Student: Which surface of the target does this binder cover?

Tutor: It covers a stretch of beta sheet and a neighbouring loop on the outer-membrane lipoprotein LolB from Thiobacillus denitrificans. Every structure here, and every gain, loss or neutral effect, is a computational estimate rather than a measurement.

Student: The target sequence is: CATVAPPPQAAIPVPLADAWTLQGRLGVQTERESLSGQIRWQHGGGVDQVLLTSPLGQGVARIVRDPEGVSLELPGQPVRRATDVDTLTRDALGYELPVAGLAWWIQARPDPLREAAVALGDDGRPARIVQDGWTIDYLQYGADARPRKLVVSRAGLEIRLVADSWQSAP

The starting minibinder, 63 residues long, is: SDYEDREFENYEELLEFLLRLRDEIPDDEEFEEIVRRLLENYFEVPFSDEFVERFVRFLDRQR

Predicted starting complex, target first:
Amino acid sequence: CATVAPPPQAAIPVPLADAWTLQGRLGVQTERESLSGQIRWQHGGGVDQVLLTSPLGQGVARIVRDPEGVSLELPGQPVRRATDVDTLTRDALGYELPVAGLAWWIQARPDPLREAAVALGDDGRPARIVQDGWTIDYLQYGADARPRKLVVSRAGLEIRLVADSWQSAP
Amino acid sequence: SDYEDREFENYEELLEFLLRLRDEIPDDEEFEEIVRRLLENYFEVPFSDEFVERFVRFLDRQR
Repeated sequence: CATVAPPPQAAIPVPLADAWTLQGRLGVQTERESLSGQIRWQHGGGVDQVLLTSPLGQGVARIVRDPEGVSLELPGQPVRRATDVDTLTRDALGYELPVAGLAWWIQARPDPLREAAVALGDDGRPARIVQDGWTIDYLQYGADARPRKLVVSRAGLEIRLVADSWQSAP
Repeated sequence: SDYEDREFENYEELLEFLLRLRDEIPDDEEFEEIVRRLLENYFEVPFSDEFVERFVRFLDRQR
């Protein structure tokens, strides 16, 4: 069994931003179903705001994570609050969306507070990160040196994310 | 066949393309097959027959 090692230093650094907005597509495959939609994610100032919409253009969920906790709003339902985003998203959406880890993984880094395994590709950029029981595979990097396509997976769950646009805040 | 390799920059482009294509392909079964392929390529997950049928009805309401 492989042990988790400290992340190797990347040969070509992927840019890191403290604040950004991402727009893209999210595809989720579970053992029983596939789900799809668009994601708009605003990150900054210690806050994550994630809006998921269906391919039919209807809002599916709004997730807000801040230092005090996580809230999730579904259409026509009261806002739900919790400290654990994974449980909240699993119960409300039917799958875990690991927002805290994803905030690092979409920038090709592990969360620095926990152990991770990082494998570099031939270009010196991360090809795979394993952290918190998730495997993150980087399928494509864009011209801006940021991940364009990645797959976040664990047993019975695969989350595909395509970043259509990524903007850092000035 | 050429549409099957088509890439879209964003979802709005895909929708606009499908709306125009709907006028050219009025047969539901033929259009649903194209929609399935383009949606699966764009979102990179499979889509059920039921969802594709609902999606085509959604597109028809946008016309």

The first round is E9D, at a binder loop glutamate that only grazes target Asp164. Is it harmful or helpful to the complex?

Tutor: Neither; it is predicted to be roughly neutral. Asp9 brushes target Arg25 and Asp164, probably too lightly to matter. The parent sequence, meaning the best design so far, stays unchanged.

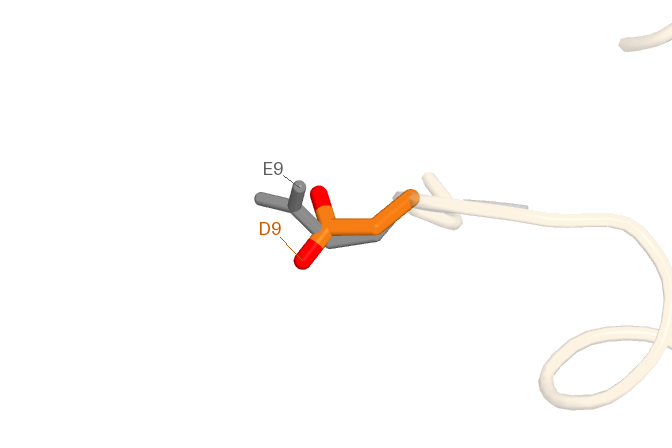
E9D, with the old side chain gray and the new one orange; target residues, otherwise blue, are too distant to be drawn. Each close-up shows one of several predicted models, with close polar atoms joined by dashes; the description keeps to bonds found in a majority of the models.

Student: Binder Tyr11 rests on target Gln38 and Pro55 and hydrogen-bonds to the latter's backbone, while binder Phe55 covers target Pro55 and Leu56. Say whether Y11Q with F55I hurts or helps binding.

Tutor: It hurts greatly in the prediction, leaving no reliable placement for the binder. The target's hydrophobic loop probably favors broad aromatic rings, though either mutation could be responsible.

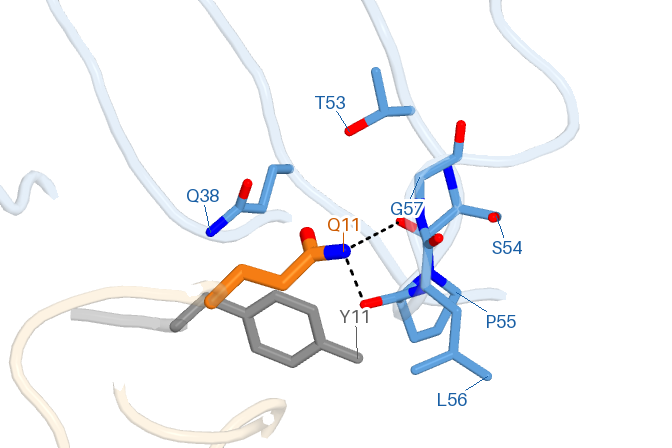
Y11Q beside target Gln38, Pro55 and Leu56.

Student: Binder Pro46 lies against target Gln29 and Ser34, with a backbone hydrogen bond to Ser34. Does P46T sacrifice binding strength?

Tutor: Yes, predicted strength falls, and the binding arrangement becomes uncertain. Proline restricts the backbone, so it may hold the binder's loop in a shape that fits the sheet.

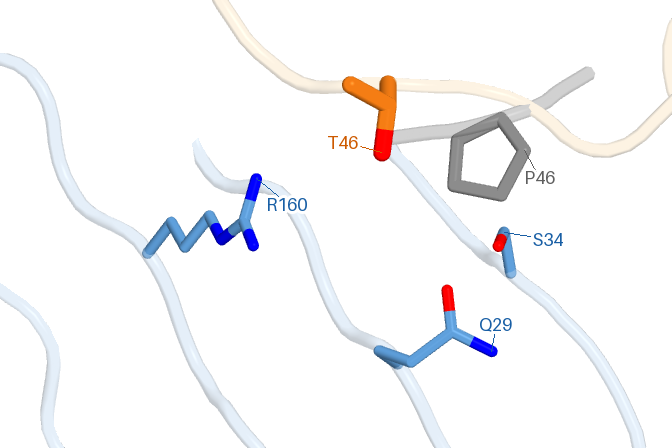
P46T beside target Gln29, Ser34 and Arg160.

Student: In that loop, Val45 sits over target Gly27. Tell me plainly whether V45S helps or harms binding.

Tutor: Neither, really, as modelled, so valine stays. Ser45 hydrogen-bonds to target Ser36 and Arg160, but binder Tyr42, Phe43 and Pro46 give up some contact, which may cancel the benefit.

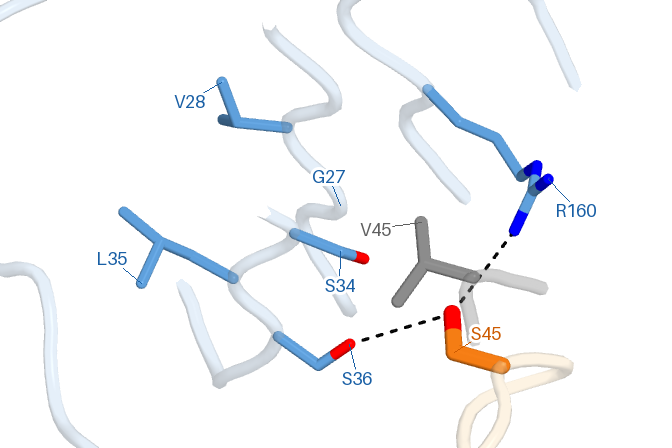
V45S with target Gly27, Ser36 and Arg160.

Student: Binder Phe43, in helix 2, nestles against target Arg25, Ser36, Gly37 and Pro55. Is F43Q, together with V45T over target Gly27, harmful or helpful?

Tutor: Very harmful, by the prediction, and no dependable complex emerges. Losing a ring that spans the target's sheet and loop is a plausible cause, but the mutations aren't separated.

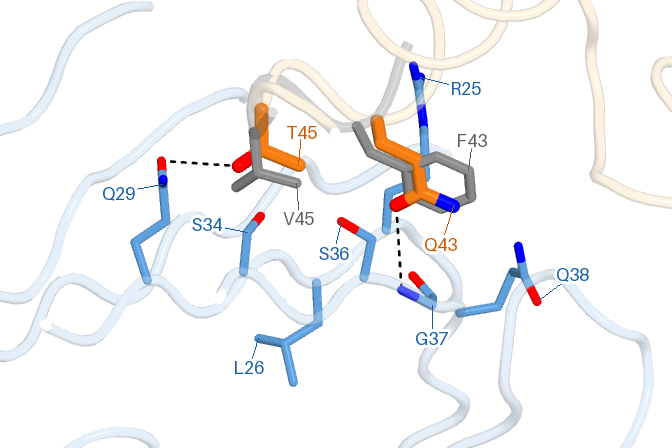
F43Q and V45T with target Arg25, Ser34, Ser36 and Gly37.

Student: Binder Glu44 leans on target Lys149 and forms salt bridges with it and Arg160. Say whether E44G hurts or helps.

Tutor: It helps predicted binding greatly and enters the parent sequence. Gly44 merely skims Arg160, while binder Tyr42 gains a hydrogen bond to target Arg25. Those contacts hardly explain so large a gain. Exposed salt bridges often contribute little, and glycine may let the loop bend more comfortably.

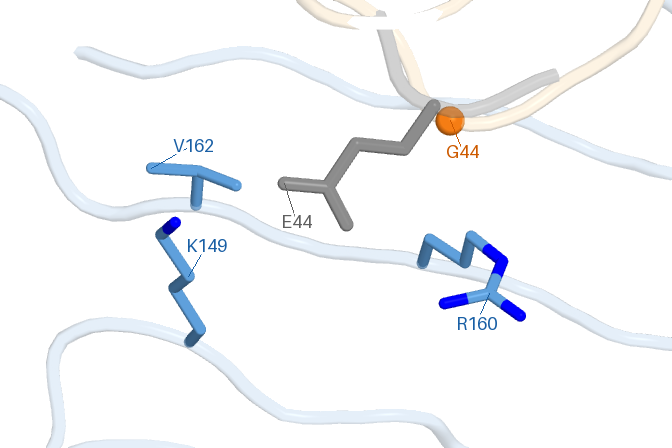
E44G beside target Lys149, Arg160 and Val162.

Student: Binder Val45 now meets target Gly27, Val28 and Ser34, while binder Leu59 has no lasting contact. Does V45N with L59V sacrifice strength?

Tutor: No, computed strength is preserved, though neither is carried forward. Asn45 hydrogen-bonds to target Ser36, Arg160 and the Leu35 backbone, and Val59 stays off the interface. Losses elsewhere, including hydrogen bonds to target Arg25, may offset the new bonds.

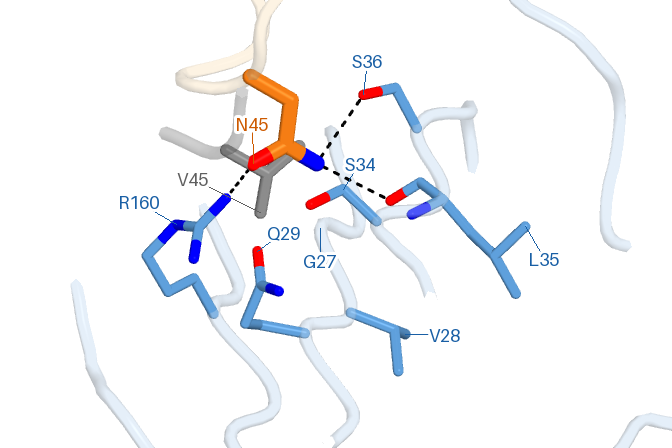
V45N with target Ser34, Leu35, Ser36 and Arg160.

Student: V45Q with P46S replaces that same valine and the proline whose backbone bonds to target Ser34. Tell me plainly whether the pair helps or harms.

Tutor: It harms predicted binding severely, and the binder finds no convincing position. This fits the earlier suggestion that proline shapes the loop, although the longer glutamine may also contribute.

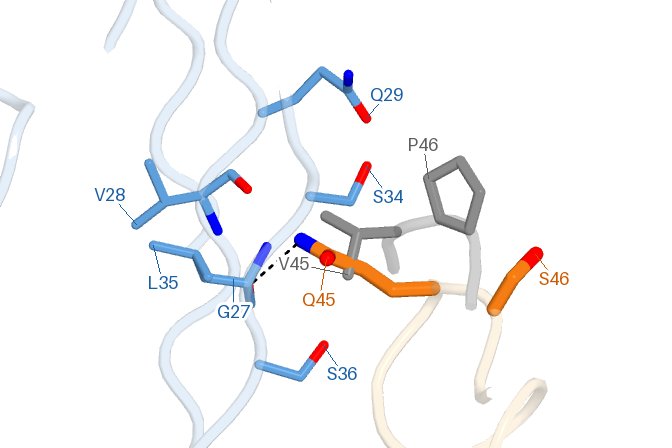
V45Q and P46S with target Gly27, Gln29 and Ser34.

Student: E9D returns on the Gly44 parent sequence, where Glu9 lightly touches target Arg25, Arg148 and Asp164. Is it harmful or helpful here?

Tutor: Neither; the estimate is roughly neutral, and it isn't kept. Asp9 has the same charge and the same faint contacts, so side-chain length seems unimportant here.

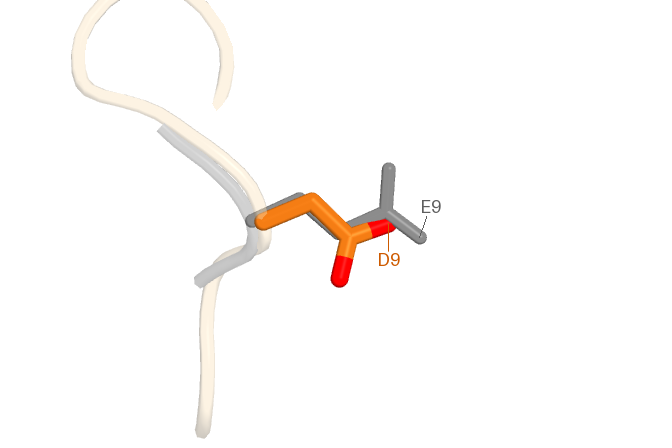
E9D, with no target residue near enough to draw.

Student: Binder Tyr42 lies against target Arg25, hydrogen-bonding to it through backbone and side chain, and also to Asp164. Binder Arg54 grazes target Leu56. Say whether Y42Q with R54E hurts or helps.

Tutor: It hurts, as modelled. Gln42 keeps a hydrogen bond to Arg25 but loses the packing, the backbone bond and the Asp164 link, while Glu54 settles against Leu56. The missing ring may matter, but so may the charge reversal.

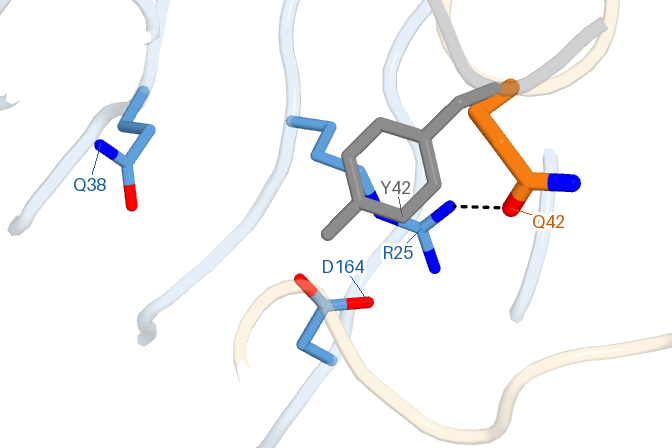
Y42Q beside target Arg25, Gln38 and Asp164.

Student: Y42I replaces that tyrosine beside target Arg25, and F47L replaces a binder loop ring resting on target Ser36. Do they sacrifice strength?

Tutor: Yes, a great deal of predicted strength, and the new contacts can't be trusted. Branched side chains may cover this surface less well than flat rings, though neither mutation is tested alone.

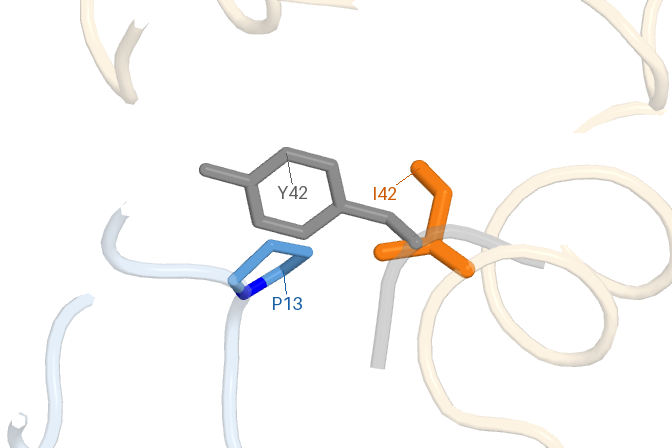
Y42I, with the old binder laid onto the new pose and target Pro13 drawn.

Student: This round combines E9D, at the interface's fringe, with F43Y, at the ring between target Arg25 and Pro55. Tell me plainly whether that helps or harms.

Tutor: It helps in the prediction, and both join the parent sequence. Tyr43 retains the ring's contacts and adds packing and a hydrogen bond with target Gln38. Binder Phe47 also reaches target Pro55. Since E9D alone is neutral on the same parent sequence, the new hydroxyl probably deserves the credit.

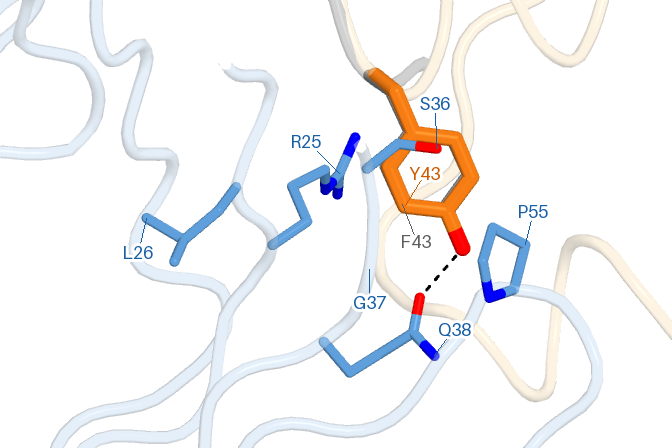
F43Y with target Arg25, Ser36, Gln38 and Pro55.

Student: Y43F removes that hydroxyl, and V45T changes the valine over target Gly27, Val28 and Ser34. Is the pair harmful or helpful?

Tutor: Very harmful, as computed. Phe43 loses target Gln38, and Thr45 trades Val28 and Ser34 for a hydrogen bond to target Ser36. The drop exceeds the previous round's gain, suggesting that threonine adds a cost. Polarity alone wouldn't explain that, since serine and asparagine are tolerated.

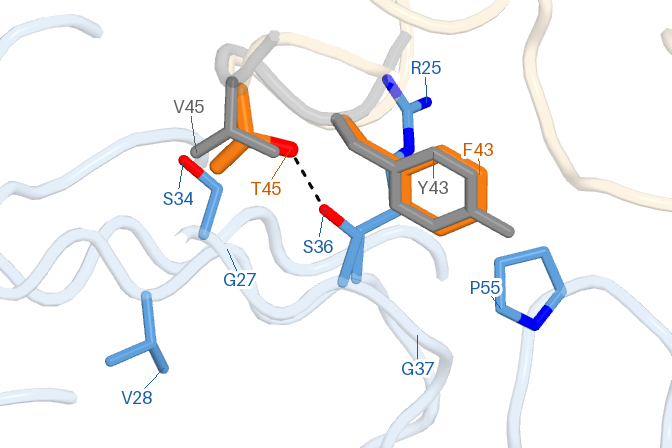
Y43F and V45T with target Arg25, Gly27, Ser36 and Pro55.

Student: Binder Tyr42 now holds target Arg25 through packing and a backbone bond, and binder Phe51, in helix 3, covers target Pro55 and Leu56. Say whether Y42F with F51L hurts or helps.

Tutor: It helps predicted binding slightly, and both are kept. Phe42 preserves those Arg25 contacts, so the hydroxyl looks dispensable. Leu51 only skims target Ser36 and Leu56. The contacts don't explain the gain, and neither mutation can claim it alone.

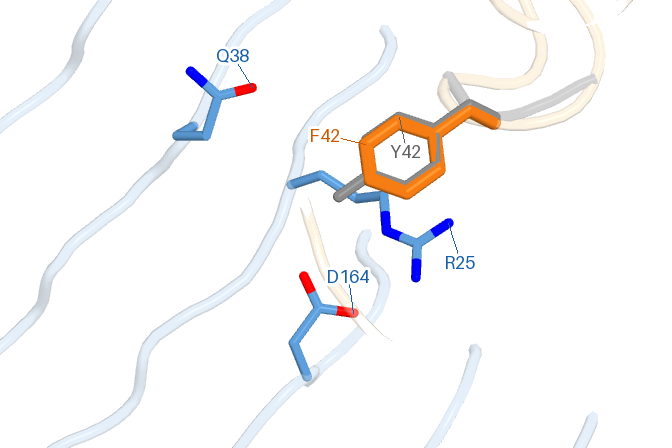
Y42F beside target Arg25, Gln38 and Asp164.

Student: Binder Asp23, in helix 1, makes no consistent contact with the target. Does D23R sacrifice strength?

Tutor: No, expected strength is preserved, and the parent sequence stands. Arg23 also stays off the interface, which probably explains the indifference, although binder Glu7 loses its salt bridge to target Lys149.

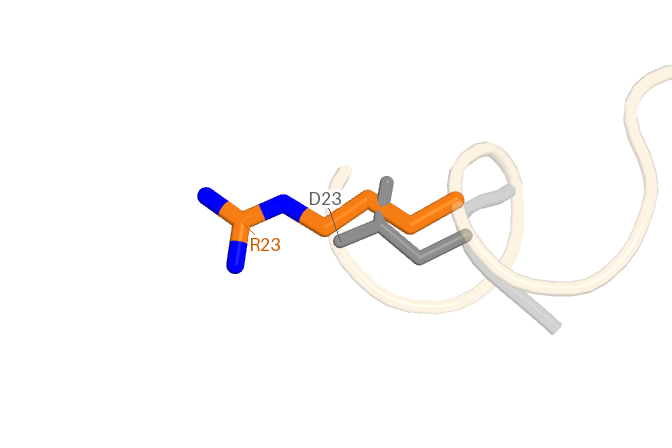
D23R, with no target residue close enough to show.

Student: Which design comes out best overall?

Tutor: The one carrying E9D, Y42F, F43Y, E44G and F51L, which has a confidently modelled interface and is predicted to bind far better than the start: SDYEDREFDNYEELLEFLLRLRDEIPDDEEFEEIVRRLLENFYGVPFSDELVERFVRFLDRQR

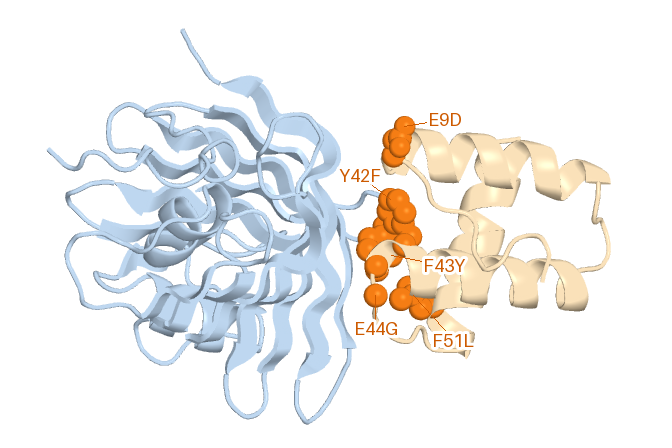
The final complex, with the target pale blue, the binder pale orange and side chains that differ from the start as orange spheres.

Student: So what does this target want from a binder?

Tutor: The predictions favor aromatic cover for the target's Pro55 and Leu56 loop, supplied by binder Tyr11, Phe47, Phe55 and Phe58, while position 51 can manage with leucine. They favor a ring at binder position 42 against target Arg25, and tyrosine at 43, spanning sheet and loop while bonding to target Gln38.

In the binder's loop, they favor glycine at 44 over the salt-bridging glutamate, valine at 45 over target Gly27, and proline at 46. Extra hydrogen bonds from position 45 bring no predicted gain. The changes to avoid are those that accompany predicted losses: replacing Pro46, putting threonine or glutamine at 45, and removing rings at 11, 42, 43, 47 or 55. Of these, only the proline's replacement is tested alone.